The surface that this nanobody came to cover runs from a helical stretch onto a neighbouring β-strand, and mixes lysines with aliphatic and aromatic side chains. It belongs to an Amphi-Trp domain-containing protein from Chloroflexota. All structures and binding effects described here were computed, and none was measured.

Target sequence: MSTKSELNLKGKSVKDQLLAVEEILKSITKTNSVEILTNEELLVKYIPPKAIEMKIKIKFKYKDDVWRITLERE

Starting nanobody (VHH): QVQLQQSGGGLVQAGGSLRLSCAASGRTFSNPTVGWFRQAPGKEREFVGGIFGPFRLTTYADSVRGRFTISRDDAKATVYLQMNSLKPEDTAVYYCATSKSDDGELDLYDFAIWGQGTQVTVSS

Modelled complex:
Amino acid sequence: MSTKSELNLKGKSVKDQLLAVEEILKSITKTNSVEILTNEELLVKYIPPKAIEMKIKIKFKYKDDVWRITLERE
Amino acid sequence: QVQLQQSGGGLVQAGGSLRLSCAASGRTFSNPTVGWFRQAPGKEREFVGGIFGPFRLTTYADSVRGRFTISRDDAKATVYLQMNSLKPEDTAVYYCATSKSDDGELDLYDFAIWGQGTQVTVSS
Repeated sequence: MSTKSELNLKGKSVKDQLLAVEEILKSITKTNSVEILTNEELLVKYIPPKAIEMKIKIKFKYKDDVWRITLERE
Repeated sequence: QVQLQQSGGGLVQAGGSLRLSCAASGRTFSNPTVGWFRQAPGKEREFVGGIFGPFRLTTYADSVRGRFTISRDDAKATVYLQMNSLKPEDTAVYYCATSKSDDGELDLYDFAIWGQGTQVTVSS
């Protein structure tokens, strides 16, 4: 059983978006997943090494100038 | 079905450069996601960097950012890892890997197809 949530970071500063991502990466468990919406390409470049090291599954979709980043722990 | 053939590698002095190649066979490299990984003796395999999907978005681990560059040649179905300013700490077996998925998503955890590995040794 898992819980899915969506967090829209569009409009926040780059610093605030990175802080939110750090908290999300720490909080992901086997029973939840998070979908992040962002217009910051920096998040798309920053998250993958950290997620892979932490064994967190990550997927990206880009549509209508928005990145959708899905994070879930295996 | 896709197979990855790696080439390049070898011994190089610190500060030197080396280029690794990862060539796909068996089908076209239509929008591939390719990750580069490395494993030093006694350590876990770590992500080095990747080039993702049709966007050719690249990302790098902090330890190699600014020194390593990933590029893709779609006509040759080959991805390259250009390694500059090499340090002894970069000594490892390097692997390329690709996802099974080609549905347009960038899937960074499903690297199901791996190259055979190539040794890189950086002497001081």

Numbering is sequential along each chain, with no antibody scheme applied. Each variant was made from, and compared with, the best design up to that point, called the parent sequence.

## Variant 1: Thr58→Asp

This mutation put a negative charge in CDR2. The starting design had no reliable docking position, so Thr58 had no known partners. The sequence containing Thr58→Asp was predicted to bind about as tightly as before. It could not be placed reliably either, and the parent sequence stayed.

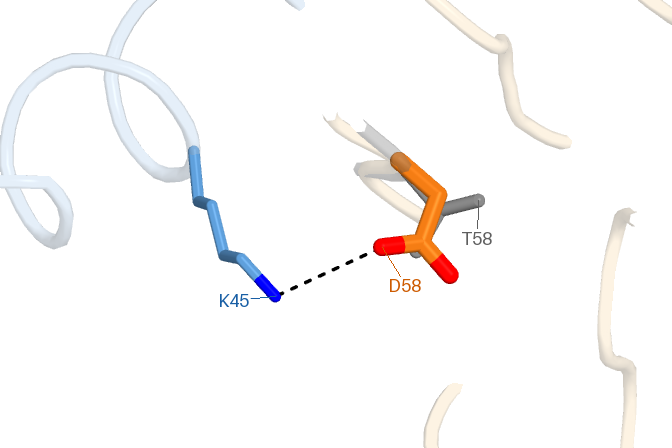
Thr58→Asp with target Lys45, showing the old side chain in gray, the new one in orange and target residues in blue. Only one of the repeated predictions is pictured each time, with dashes for its possible hydrogen bonds; the text follows the consensus of the predictions, so the two can differ.

## Variant 2: Leu57→Ile

Leu57, also in CDR2 and without assignable contacts, was exchanged for its β-branched isomer. The modelled result was essentially no change in binding. With the docking still uncertain, this said little about the position, and the mutation was set aside.

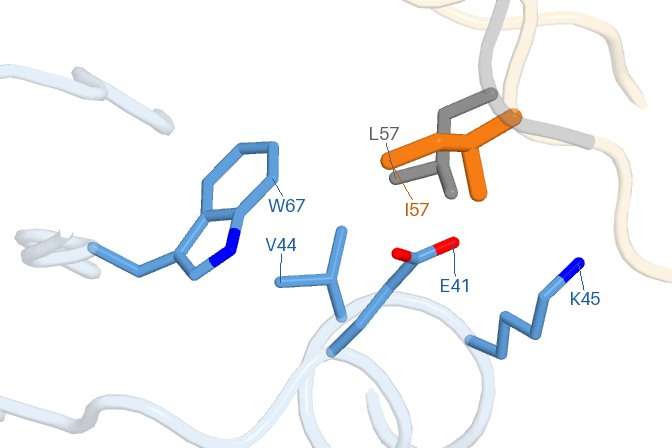
Leu57→Ile with target Glu41, Val44, Lys45 and Trp67.

## Variant 3: Thr59→Val

Valine kept the shape of CDR2's Thr59, whose partners were likewise unknown, but removed its hydroxyl. By the model's reckoning, this variant was about as good a binder as the parent sequence. No clear binding mode emerged, and threonine stayed.

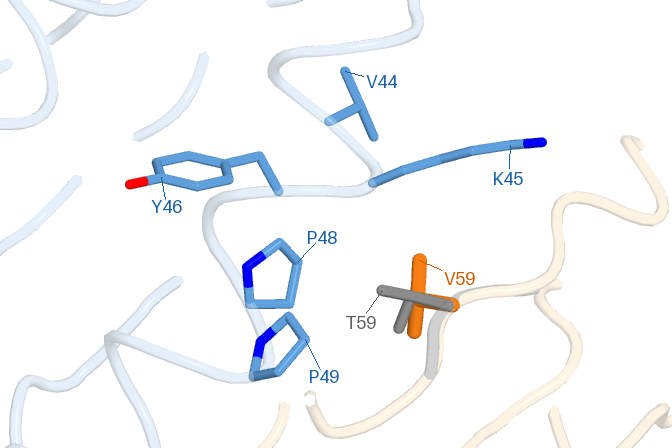
Thr59→Val with target Val44, Lys45, Tyr46, Pro48 and Pro49.

## Variant 4: Tyr109→Ser

In CDR3, Tyr109, which had no established contacts, gave way to a small polar residue. This strengthened predicted binding, and the variant became the parent sequence. The nanobody now had a credible docking position, with Ser109 against target Lys57 and the adjacent Leu108 hydrogen-bonded, backbone to backbone, to target Ile58. Removing the bulky ring may have let CDR3 lie along the strand.

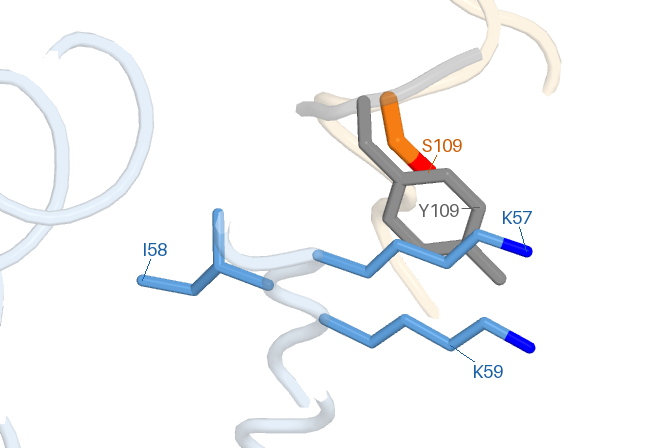
Tyr109→Ser with target Lys57, Ile58 and Lys59.

## Variant 5: Ser109→Glu

Ser109, resting against target Lys57, was replaced with a longer, acidic residue. Introducing glutamate lowered the predicted affinity, so serine stayed. A salt bridge to the lysine might have seemed likely, but the docking became uncertain. Perhaps the larger side chain did not fit so near the strand.

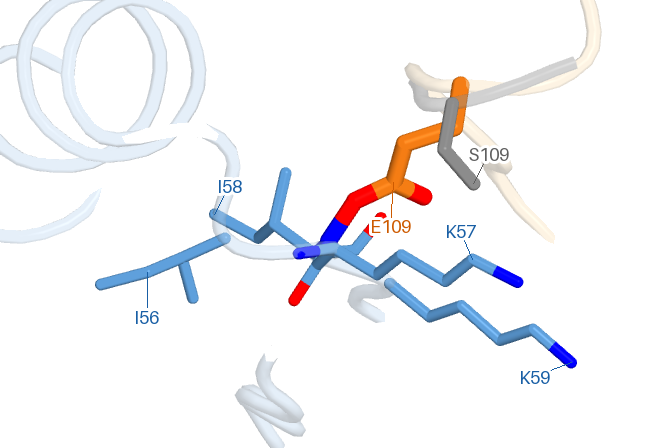
Ser109→Glu with target Ile56, Lys57, Ile58 and Lys59.

## Variant 6: Ser109→Asp

Aspartate offered the same charge on a shorter side chain where serine met target Lys57. This sequence was predicted to bind more loosely and was dropped. It too lacked a dependable docking position, suggesting that length alone was not the problem and that a small neutral residue suited the site better than a carboxylate.

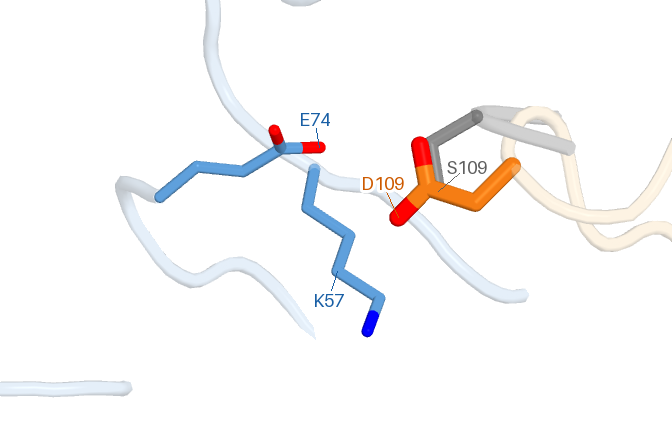
Ser109→Asp with target Lys57 and Glu74.

## Variant 7: Thr59→Ile and Leu108→Gln

Thr59 hydrogen-bonded to the backbone of target Lys45 and touched that residue, Pro48 and Pro49. Leu108, besides its backbone bond, lay against target Pro48, Ile58 and Phe60. The computed result of mutating both was weaker binding, and the parent sequence stood.

The binding mode was no longer clear. Isoleucine lacks the hydrogen-bonding hydroxyl, and glutamine brings a polar amide to a greasy patch, so either could have been responsible.

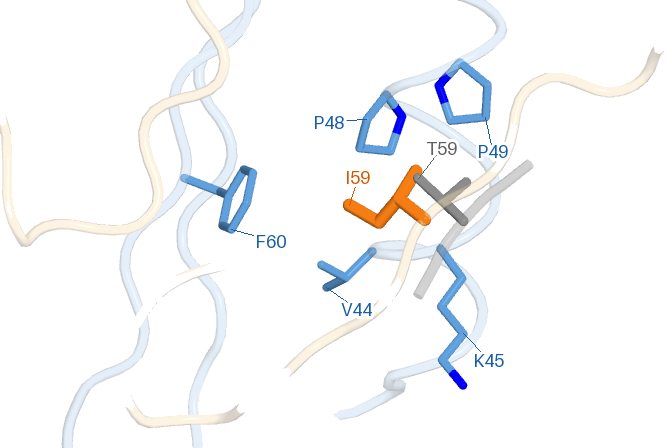
Thr59→Ile with target Val44, Lys45, Pro48, Pro49 and Phe60.

## Variant 8: Leu108→His and Ser109→Gly

These mutations changed both the leucine covering target Pro48, Ile58 and Phe60 and the serine beside target Lys57. The model made this variant a far weaker binder, and it was discarded. It had no trustworthy placement. Histidine may have matched the nonpolar patch poorly, or glycine may have made the loop too flexible.

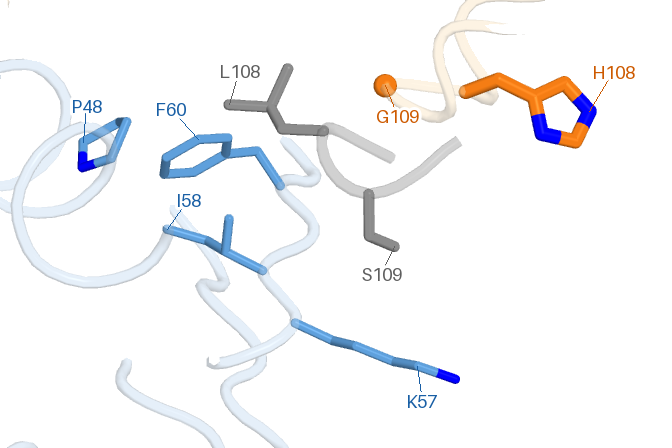
Leu108→His and Ser109→Gly, laid onto the earlier design's pose, with target Pro48, Lys57, Ile58 and Phe60.

## Variant 9: Phe52→Arg

Phe52 in CDR2 sat against target Pro48 and Phe60. Changing it to arginine greatly weakened predicted binding, so phenylalanine stayed. The variant could not be docked with confidence, probably because a flexible, charged side chain was a poor substitute for an aromatic ring on this hydrophobic surface.

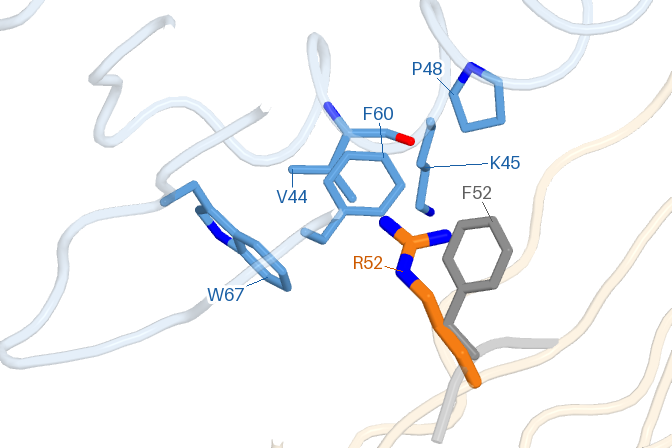
Phe52→Arg, laid onto the earlier design's pose, with target Val44, Lys45, Pro48, Phe60 and Trp67.

## Variant 10: Leu57→Ile

This mutation was tried again, now alongside Ser109, with Leu57 touching target Glu41, Val44, Lys45 and Trp67. Introducing isoleucine raised the predicted affinity, and the variant became the parent sequence.

Ile57 touched the same residues, so the contacts did not explain the gain, though β-branching may have improved the fit. The earlier tie suggests that so subtle a change could register only once the nanobody had a defined place to sit.

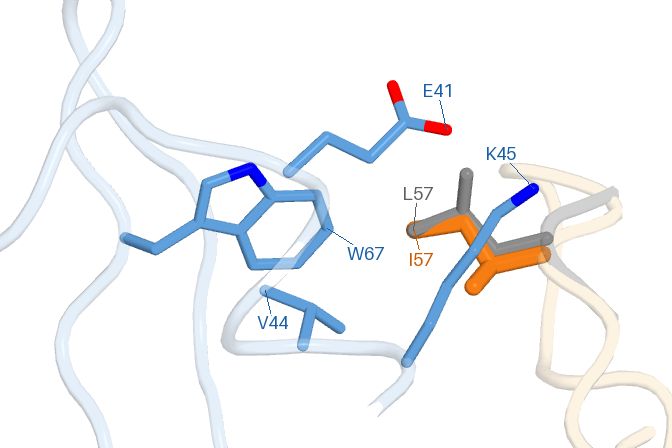
Leu57→Ile with target Glu41, Val44, Lys45 and Trp67.

## Variant 11: Ile57→Glu and Ser109→Asn

Ile57 lay against target Glu41, Val44, Lys45 and Trp67, and Ser109 against target Lys57. The sequence containing both mutations was predicted to bind far more loosely and was not kept. Its docking was unresolved. Glutamate would have brought a charge near the target's Glu41 and nonpolar side chains, while asparagine may have crowded the strand; their effects could not be separated.

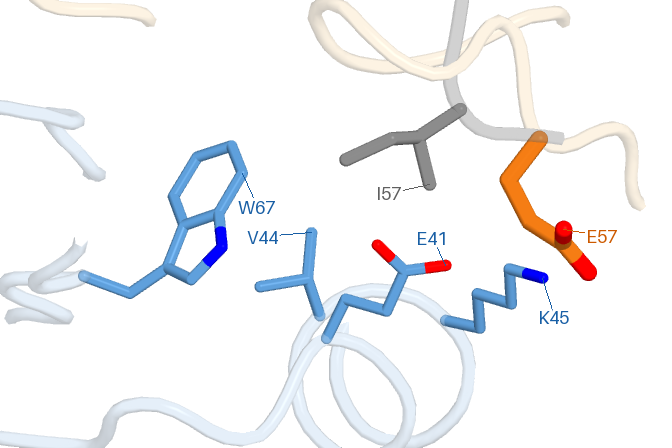
Ile57→Glu with target Glu41, Val44, Lys45 and Trp67.

## Variant 12: Ile57→Ala and Thr58→Glu

Alanine trimmed away most of the side chain that met the target's helix and Trp67, while glutamate replaced a threonine that only grazed target Lys45. The modelled result was a large loss of binding, leaving the parent sequence in place. No reliable complex emerged. Lost hydrophobic packing at position 57 was a plausible cause, although the added charge may have contributed.

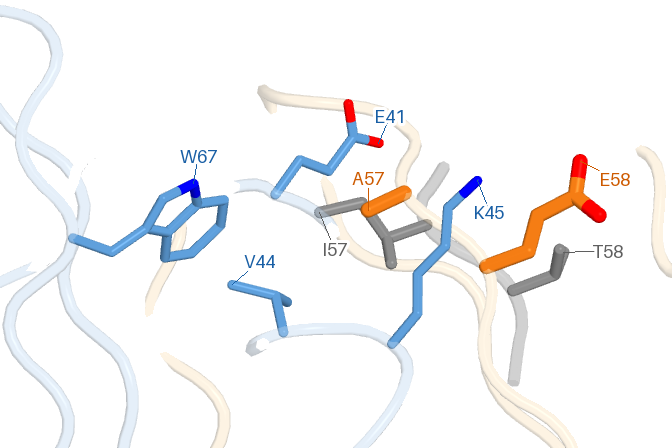
Ile57→Ala and Thr58→Glu with target Glu41, Val44, Lys45 and Trp67.

## Variant 13: Phe52→Trp and Leu106→Tyr

Phe52 contacted target Pro48 and Phe60, while Leu106 in CDR3 leaned on Phe60 and shared a backbone hydrogen bond with it. By the model's reckoning, this variant was a far stronger binder, and it became the parent sequence.

Trp52 kept target Phe60, gave up Pro48 and reached Val44 and Trp67. Tyr106 preserved the leucine's contacts. Elsewhere, binder Pro54 settled against target Tyr62 and Trp67, and binder Gly104 gained a backbone hydrogen bond with Tyr62. Binder Glu105 stopped touching target Lys59, and binder Leu108 no longer packed against target Ile58, though their backbone bond survived.

The larger rings probably covered the target's aromatic patch more fully and helped CDR3 pair further along the strand. Neither mutation was tested alone, so the credit belongs to the pair.

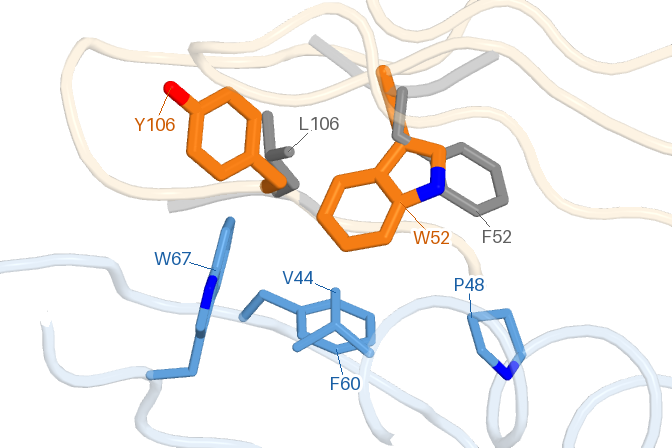
Phe52→Trp and Leu106→Tyr with target Val44, Pro48, Phe60 and Trp67.

## Variant 14: Gly104→Arg and Asp107→Asn

In CDR3, Gly104 made the backbone bond to target Tyr62, and Asp107 rested against target Lys59. Mutating both weakened predicted binding, and neither change was kept.

Arg104 lost the bond and only brushed target Phe60, Lys61 and Tyr62. Asn107 still touched target Lys59, and binder Glu105 regained contact with that lysine. The loop may have needed glycine's conformational freedom, but the pair also made it more positive beside a lysine-rich strand.

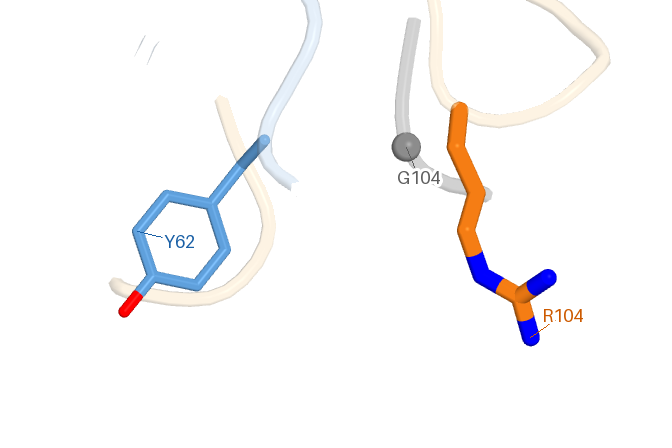
Gly104→Arg with target Tyr62.

## Variant 15: Ser99→Asn and Leu108→Gln

Ser99 in CDR3 had no consistent target contact, whereas Leu108 covered target Pro48 and Phe60 and was backbone-bonded to Ile58. Introducing both mutations sharply lowered the predicted affinity, so the parent sequence remained. The docking again became uncertain. Every variant with a polar residue at 108 had fared badly, which pointed toward the leucine, but each carried a second mutation, and Asn99 could have disturbed the loop.

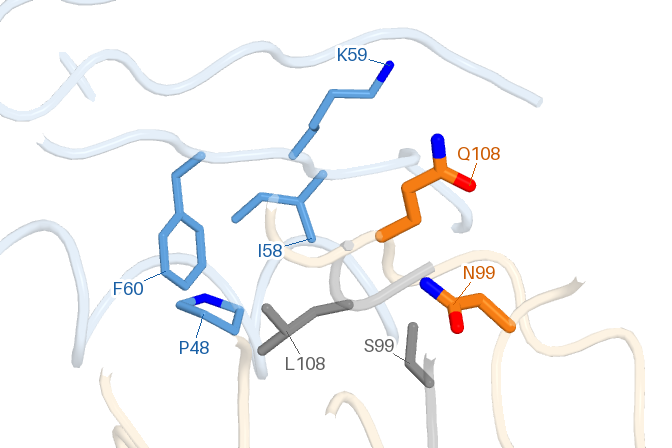
Leu108→Gln and Ser99→Asn with target Pro48, Ile58, Lys59 and Phe60.

## Variant 16: Ile57→Trp and Asp107→Tyr

Large aromatics replaced Ile57, now touching target Glu41, Lys45 and Trp67, and Asp107, beside target Lys59. This sequence was predicted to bind much more loosely and was dropped. It had no convincing placement. Tryptophan may have been too bulky against the helix, or tyrosine may have cost a useful attraction to the lysine.

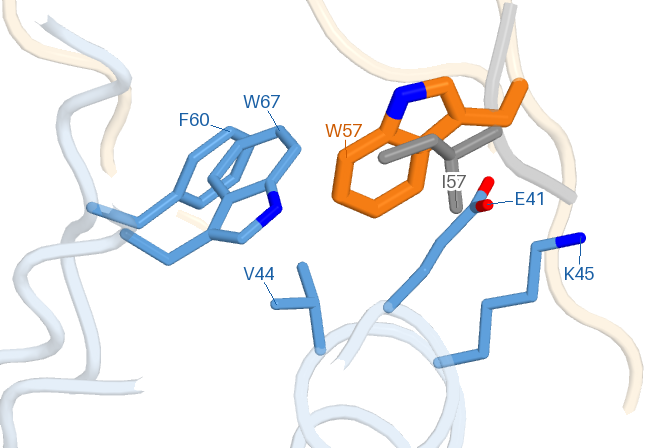
Ile57→Trp with target Glu41, Val44, Lys45, Phe60 and Trp67.

## What this target wants from a binder

The best design was variant 13, carrying Phe52→Trp, Leu57→Ile, Leu106→Tyr and Tyr109→Ser. Its predicted binding was far better than the starting design's, although the modelled interface was only moderately certain.

Final sequence: QVQLQQSGGGLVQAGGSLRLSCAASGRTFSNPTVGWFRQAPGKEREFVGGIWGPFRITTYADSVRGRFTISRDDAKATVYLQMNSLKPEDTAVYYCATSKSDDGEYDLSDFAIWGQGTQVTVSS

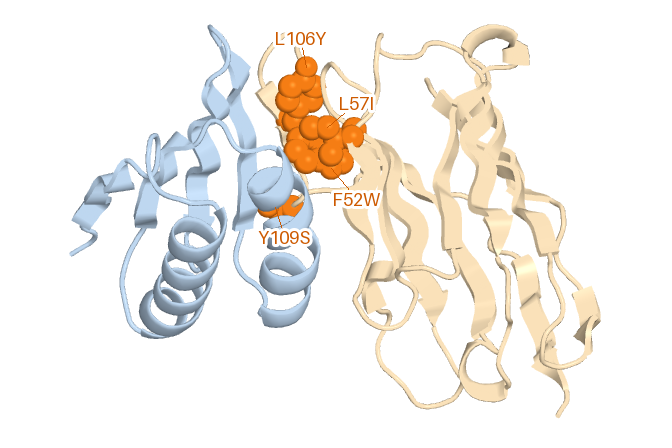
The whole final complex, with the target in pale blue, the binder in pale orange and the side chains that differ from the start as orange spheres.

The predictions favored hydrophobic cover from CDR2. Binder Trp52, Pro54 and Phe55 together covered target Val44, Phe60, Tyr62 and Trp67. Position 57 did best with a medium-sized, β-branched side chain against the helix, and binder Thr59 supplied a hydrogen bond to the backbone of target Lys45.

They also favored a CDR3 paired along the target's strand, with binder Gly104, Tyr106 and Leu108 backbone-bonded to target Tyr62, Phe60 and Ile58, respectively. Between these, binder Glu105 and Asp107 lay against target Lys61 and Lys59. Position 109 suited a small hydroxyl side chain, with serine also bonding to the backbone of target Ile58 in the final model.

The framework added contacts that were never varied: binder Phe47 on target Pro49 and Ile52, and salt bridges from binder Glu44 and Asp62 to target Lys55 and Lys50, respectively.

The clearest things to avoid, according to the predictions, were arginine at binder position 52 and acidic residues or tyrosine at 109. Paired mutations argued more tentatively against polar residues at 108, against charged, tiny or very bulky ones at 57, and against replacing Thr59, Gly104 or Asp107.